Scientist: The site on competence protein ComEA from Halomonadaceae mixes acidic side chains, small nonpolar patches on helices and a glycine-rich loop with exposed backbone. How can an antibody Fv cover the nonpolar parts while giving the polar groups partners?

The target sequence is: MSTYLLSPLLAVLLTLAQPATALEPEPIDVNTATIEQLVHLPGIGPAKAQAIIAEREANGPFLDAMDLTRTEGIGAATVSLLEQHLSF

The starting Fv is: VH: EVQLVESGGGLVKPGGSLRLSCAASGFTFSSHWMHWVRQTPEKRLEWVATILRSGGRGYFPDSVKGRFTISRDNAKNSLYLQMNSLRAEDTAVYYCARLIVYPLSPYYYPYDVWGQGTTVTVSS VL: DIVMTQTPLSLSVTPGQPASISCKSSQRLLDSNGVTELNWYLQKPGQSPQLLIYYVSNRASGVPDRFSGSGSGTDFTLKISRVEAEDVGVYYCMQMYELPFTFGGGTKVEIK

Predicted starting complex, target first:
């Protein structure tokens, strides 16, 4: 039986890897994101992901999170869910 | 008890500046968008500023954009509104508010939190 | 900007009688999460505004069930089934769908 399977270093790494609230996924750049990336955002299904892309192509890149509301069907309630997941 | 308390209002001449403060207590301040709303002497309510949880430059209507700045200090549970180049039409009662954006749970009733307001008078 | 139009501008109501207030928005307020971002506020004399109804029809904490909200699309209604003396004040609708967030012009309710 190997006692080093539970080494202090391994236990520390497992602890650091577990706090879900501390390990947020990388923010998604809405101005370059693909449909596949966008559909994983809270409140964004395939139709809204397509609408986001169409809006940025027709009327230019989004400046910040609240600028997403120029997309039909995206209001402040959806932006409040997205805020922490985005970059620009 | 959940509470917002504004301060810093007063009488100022046109072109002057004021800084409003809002002290928050009884809730997790850093988890909420924060807002300033003003009420004119005619009793109209006007949204003035919003700052997101992460902070940043904030959001403003065209009537105050470029003259007002919103900021927050999450360590002090404090919200601020810097008002520059004040005009007579900025005369109002200014409210600090936590407004409902999205209901989170069926186990508690969502509600707004509003302060009592601080009066700003812009007059020569 | 989304324009919020309230009617009437004022109501004078006999105690115990119903009251109805209309709010019309210049565009739809439906978010992709299924909420319509239209709220109602009451400001009693000498007080700050207080939330009555959020998302069209949901009563805020502590609001009596004589208050109800309804509507869809761009047309919204606040009803008070039996007006009481404590209901006196100015009622506002507000949209928080997009910036700038905007209020209706207000409806003053008083007892005659």
């Amino acid at each position: 039986m190997s006692t080093y399977l539970l080494s202090p270093l391994l236990a520390v790494l497992l602890t650091l890897a577990q706090p879900a609230t501390a390990l947020e996924p990388e923010p998604i750049d809405v101005n370059t994101a693909t449909i596949e990336q966008l559909v994983h955002l809270p409140g964004i299904g395939p139709a809204k992901a397509q609408a986001i892309i169409a809006e940025r192509e027709a009327n230019g890149p989004f400046l910040d999170a609240m600028d997403l509301t120029r997309t039909e069907g995206i209001g402040a309630a959806t932006v409040s869910l997205l805020e922490q997941h985005l970059s620009f | 008890e959940v509470q917002l308390v504004e301060s810093g209002g007063g009488l100022v001449k046109p072109g002057g500046s004021l800084r409003l403060s809002c002290a928050a207590s009884g809730f997790t301040f850093s988890s909420h968008w924060m807002h300033w709303v003003r009420q004119t002497p005619e009793k109209r309510l006007e949204w003035v500023a919003t700052i997101l949880r992460s902070g940043g430059r904030g959001y403003f209507p065209d009537s105050v954009k470029g003259r007002f700045t919103i900021s927050r200090d999450n360590a002090k549970n404090s919200l601020y509104l810097q008002m520059n180049s004040l005009r007579a039409e900025d005369t109002a009662v200014y409210y600090c508010a936590r407004l409902i954006v999205y209901p989170l749970s069926p186990y508690y009733y969502p509600y707004d939190v509003w302060g009592q307001g601080t009066t700003v008078t812009v007059s020569s | 900007d989304i324009v919020m139009t309230q009617t009437p501008l004022s109501l004078s109501v006999t105690p115990g009688q119903p009251a109805s207030i209309s709010c019309k928005s210049s565009q739809r307020l439906l978010d992709s999460n299924g909420v319509t971002e239209l709220n109602w506020y009451l400001q009693k004399p000498g007080q700050s505004p207080q939330l009555l109804i959020y998302y069209v029809s949901n009563r805020a904490s502590g609001v009596p069930d004589r208050f109800s909200g309804s509507g869809s699309g761009t047309d919204f209604t606040l009803k008070i089934s039996r007006v009481e003396a404590e209901d006196v004040g100015v009622y506002y609708c507000m949209q928080m769908y997009e910036l700038p967030f905007t209020f209706g012009g207000g409806t003053k309710v008083e007892i005659k």

Colleague: We can compare swaps with the baseline, the best design so far. All structures and binding effects here come from a computer model, not from experiments. Numbering is sequential along each chain; antibody residues are marked heavy or light, and the rest belong to the target.

Scientist: The first trial is heavy L52S. That CDR-H2 leucine rests against E83.

Colleague: It is predicted to impair binding greatly. No reliable pose emerges, but serine may be too small and polar to replace leucine's packing.

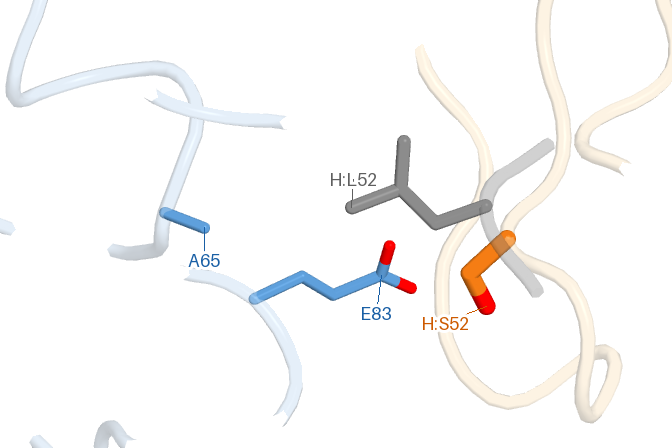
Heavy L52S overlaid on the baseline pose near A65 and E83, with the old side chain gray, the new one orange and target residues blue. Here and below, any dashes link polar atoms that lie close in one sampled model; only those that persist from model to model count as bonds in the text.

Scientist: What about heavy W33H? The CDR-H1 tryptophan covers M66, V79 and S80 and hydrogen-bonds to E83.

Colleague: A large predicted loss, with an uncertain pose. Histidine can donate a hydrogen bond, but its smaller ring probably cannot span that patch.

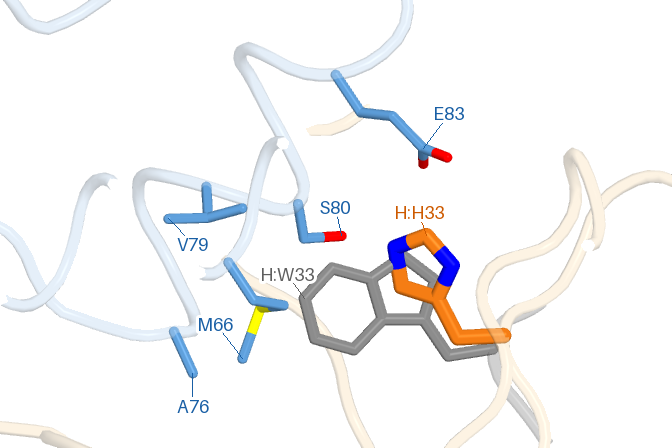
Heavy W33H with M66, A76, V79, S80 and E83.

Scientist: Take heavy R53L + light S32L + light L99M. The arginine forms a salt bridge and a backbone hydrogen bond with E83. The serine bonds to G43, G73 and T78 and touches K48, while the leucine meets M66.

Colleague: Predicted binding is about unchanged, so the baseline stays. Both new leucines keep the bonds made by their own backbones, heavy L53 lying against E83 and Q84, light L32 against K48 and G73. Light M99 still meets M66. New packing may offset the lost polar contacts.

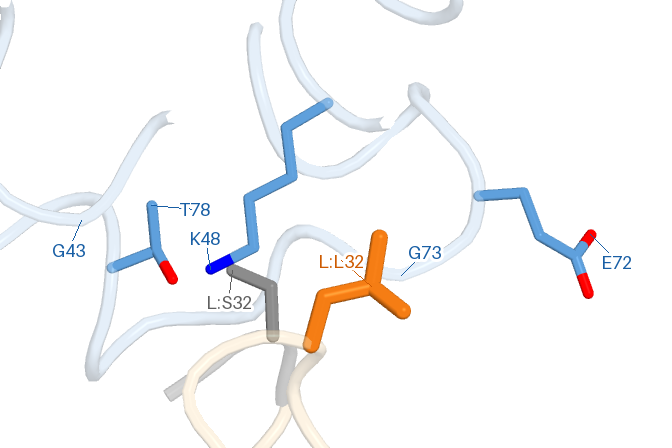
Light S32L with G43, K48, E72, G73 and T78.

Scientist: And heavy Y59M + light D31F + light F101L? The tyrosine bonds to D64 and touches M66, the aspartate bonds to G75 and T78, and the phenylalanine contacts M66 and A76.

Colleague: That variant is far less likely to bind, by the model, and has no dependable pose. Aspartate suits the exposed amides where a helix begins, so its removal may hurt, though no swap is isolated.

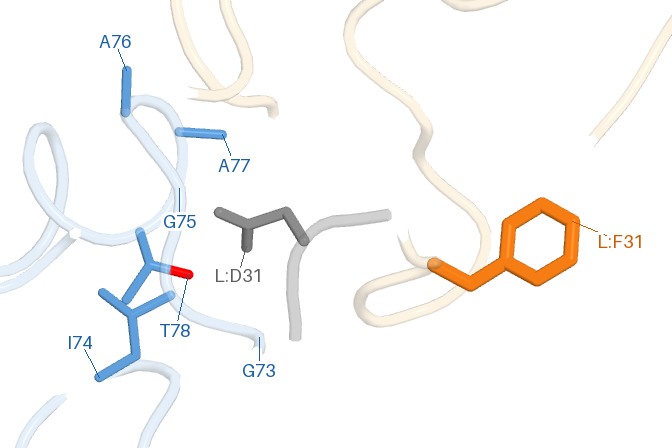
Light D31F overlaid on the baseline pose beside G73 through T78.

Scientist: What does heavy R53G do, removing the side chain paired with E83?

Colleague: It is predicted to impair binding. The pose is unresolved; glycine may leave too little contact surface or loosen CDR-H2.

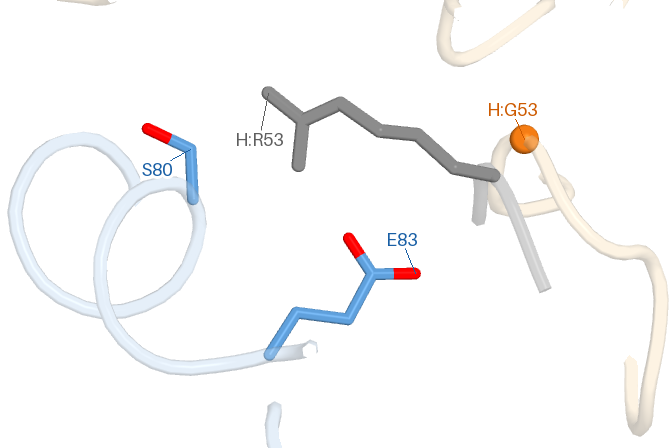
Heavy R53G overlaid on the baseline pose near S80 and E83.

Scientist: In CDR-H3, heavy V101K replaces a valine that only grazes S80.

Colleague: The prediction hardly moves, and the swap is not kept. Lysine also just brushes S80. Heavy Y102 gains a backbone bond to S80 and heavy P103 reaches L81, while light Y97 loses its packing against G73.

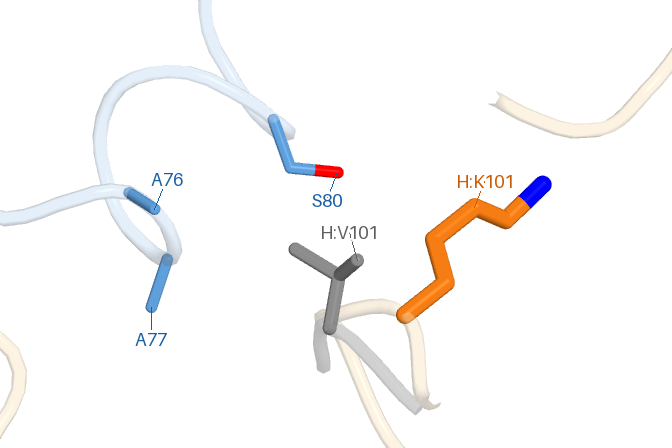
Heavy V101K with A76, A77 and S80.

Scientist: How about heavy R53Q + heavy Y59H + light F101D? The originals contact E83, D64 and M66, and M66 and A76, respectively.

Colleague: Together they bring a large predicted loss, without a trustworthy pose. A carboxylate beside nonpolar M66 and A76 could be costly, but the other swaps may contribute.

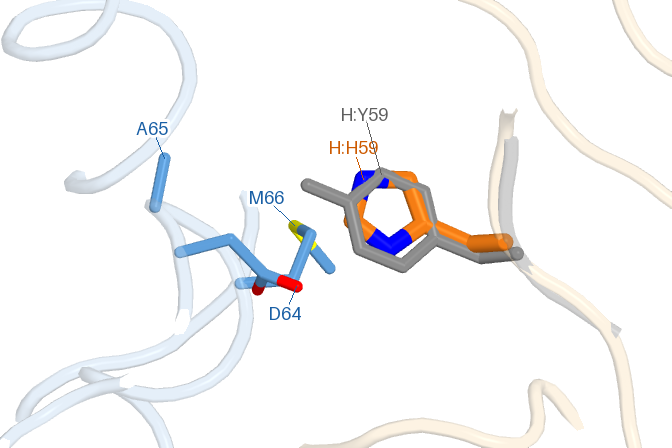
Heavy Y59H overlaid on the baseline pose near D64, A65 and M66.

Scientist: Heavy L52H puts a ring where leucine meets E83. What follows?

Colleague: By the model, it is less likely to bind. Its contacts are uncertain, but a flat, polar ring may fit this space less well than leucine.

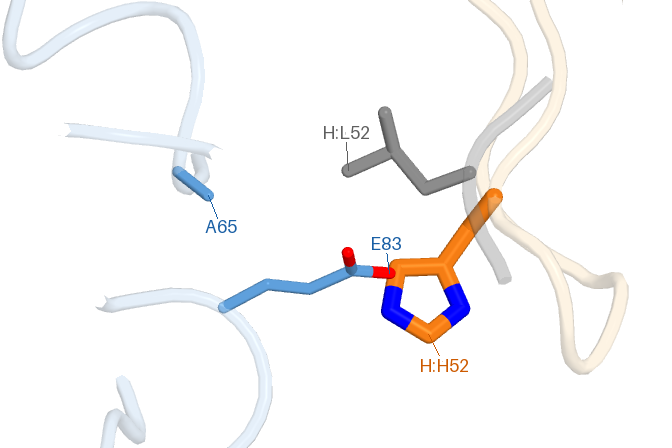
Heavy L52H overlaid on the baseline pose near A65 and E83.

Scientist: Consider heavy R57N + light D31V + light E37L. The arginine pairs with D64, the aspartate bonds to G75 and T78, and the glutamate to the backbone of A76 and A77.

Colleague: The combination is predicted to impair binding severely, and no pose is convincing. Removing a salt bridge along with two CDR-L1 carboxylates plausibly leaves target polar groups without partners, though the individual costs are unknown.

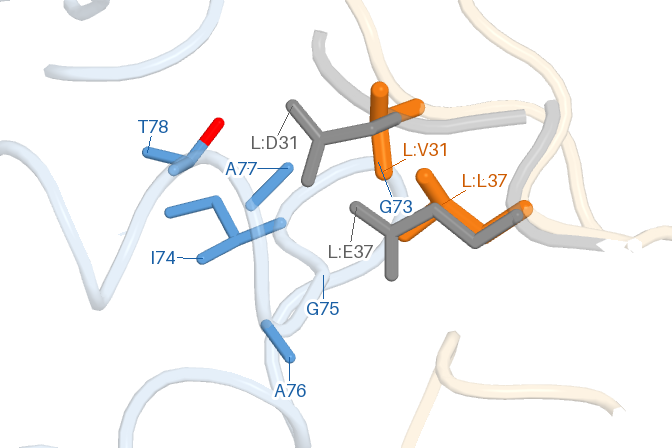
Light D31V + light E37L overlaid on the baseline pose beside G73 through T78.

Scientist: What about heavy V101Q, at the valine that skims S80?

Colleague: A predicted gain, and it becomes the baseline. Glutamine hydrogen-bonds to S80, as do heavy R53 and the heavy Y102 backbone, and heavy P103 meets L81. The bonds from light N33 to T78 and light E37 to A76 disappear. Lysine brought the same heavy Y102 and heavy P103 contacts without benefit, so the other bonds to S80 probably make the difference.

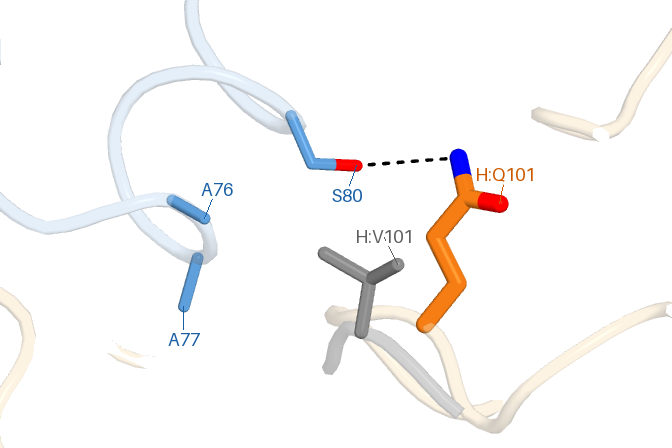
Heavy V101Q with A76, A77 and S80.

Scientist: Then comes heavy L52S + heavy R53G + light S32D. The leucine contacts E83, the arginine E83 and now S80, and the serine G43, K48, G73 and T78.

Colleague: This design is much less likely to bind, by the model, and cannot be placed reliably. Each heavy swap was unfavorable alone, so we learn little about light S32D.

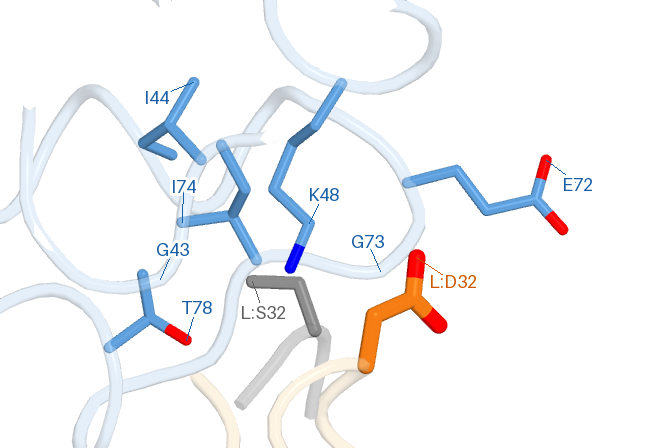
Light S32D with G43, I44, K48, E72, G73, I74 and T78.

Scientist: And heavy L52H on this baseline, where leucine still leans on E83?

Colleague: Here the predicted loss is large. Again there is no clear pose, and the added S80 bonds apparently cannot compensate for histidine's fit.

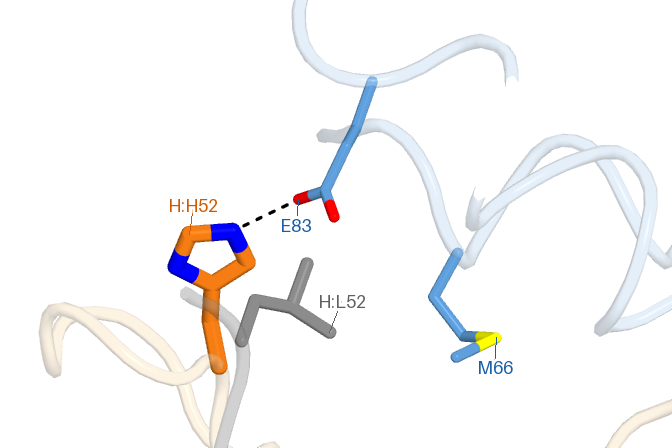
Heavy L52H with M66 and E83.

Scientist: What of heavy S54G + heavy Y108D + light L99I? The serine scarcely reaches E83, the tyrosine has no lasting target contact, and the leucine touches M66.

Colleague: They are predicted to improve binding, and all three carry forward. Isoleucine stays against M66, while neither new heavy residue holds a target contact. Heavy W33 adds packing with E83, light S32 trades its T78 bond for another to G73, and light D31 loses packing with T78. These shifts neither explain the gain clearly nor single out a swap.

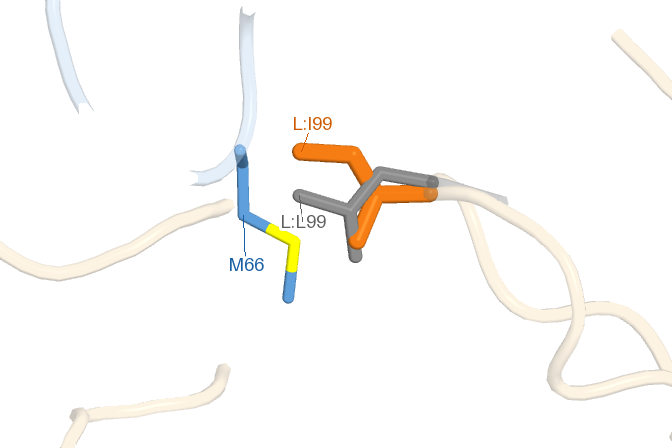
Light L99I beside M66, with the previous binder overlaid on the new pose.

Scientist: In CDR-L3, light E98L replaces a glutamate in marginal contact with T69.

Colleague: The result is more likely to bind, by the model, and becomes the baseline. Leucine settles against T69, whose methyl group probably suits a nonpolar neighbor. Light D31 adds a bond to the A77 backbone, and both it and light S32 recover their lost T78 contacts.

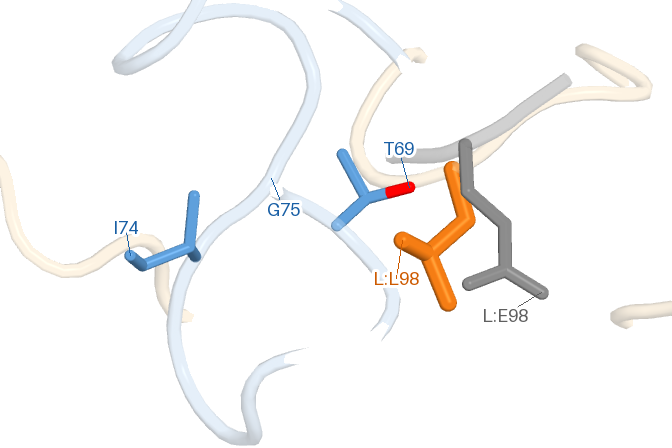
Light E98L with T69, I74 and G75.

Scientist: How does heavy L52Y fare, enlarging the residue against E83?

Colleague: It gives a predicted loss. Tyrosine touches A65, M66 and E83 and bonds to the M66 backbone, but heavy R53 loses an S80 bond, plus its packing and backbone bond with E83. The ring seems to gain contacts at its neighbor's expense.

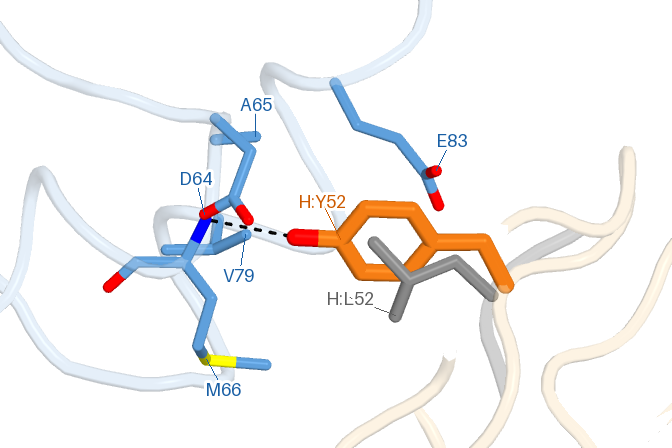
Heavy L52Y with D64, A65, M66, V79 and E83.

Scientist: And heavy R53K? The arginine now bonds to S80, pairs with E83 and lies against E83 and Q84.

Colleague: Predicted binding holds about level, and arginine stays. Lysine keeps the packing and backbone bond with E83 without the salt bridge or S80 bonds, suggesting those are dispensable here.

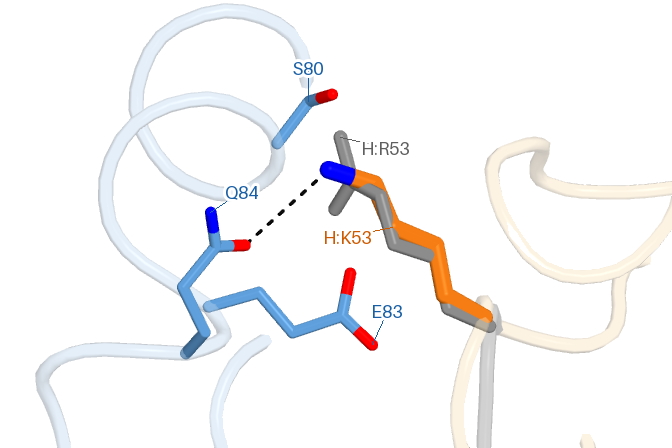
Heavy R53K with S80, E83 and Q84.

Scientist: Which design comes out best overall?

Colleague: The one carrying heavy S54G + heavy V101Q + heavy Y108D + light E98L + light L99I. By the model, it is far more likely to bind than the start, and its interface is predicted with confidence.

Its sequence is: VH: EVQLVESGGGLVKPGGSLRLSCAASGFTFSSHWMHWVRQTPEKRLEWVATILRGGGRGYFPDSVKGRFTISRDNAKNSLYLQMNSLRAEDTAVYYCARLIQYPLSPYDYPYDVWGQGTTVTVSS VL: DIVMTQTPLSLSVTPGQPASISCKSSQRLLDSNGVTELNWYLQKPGQSPQLLIYYVSNRASGVPDRFSGSGSGTDFTLKISRVEAEDVGVYYCMQMYLIPFTFGGGTKVEIK

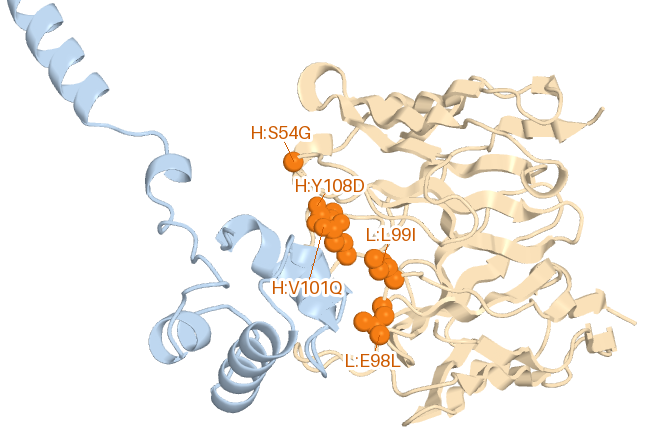
The final complex, with the target pale blue, the binder pale orange and side chains that differ from the start as orange spheres.

Scientist: So what does this target want from a binder?

Colleague: The predictions favor a broad aromatic at heavy 33, covering M66 and V79 while bonding to E83, and leucine at heavy 52. They also favor glutamine at heavy 101 to bond with S80, and nonpolar leucine at light 98 against T69. Heavy 53 appears to need a side chain that reaches E83, though not necessarily a salt bridge.

Combined swaps give weaker support for keeping the light D31 and light E37 carboxylates near G75 through T78, heavy R57 and heavy Y59 at D64, and nonpolar residues at light 99 and light 101 by M66 and A76. The predictions argue against histidine at heavy 33, glycine at heavy 53, and serine, histidine or tyrosine at heavy 52.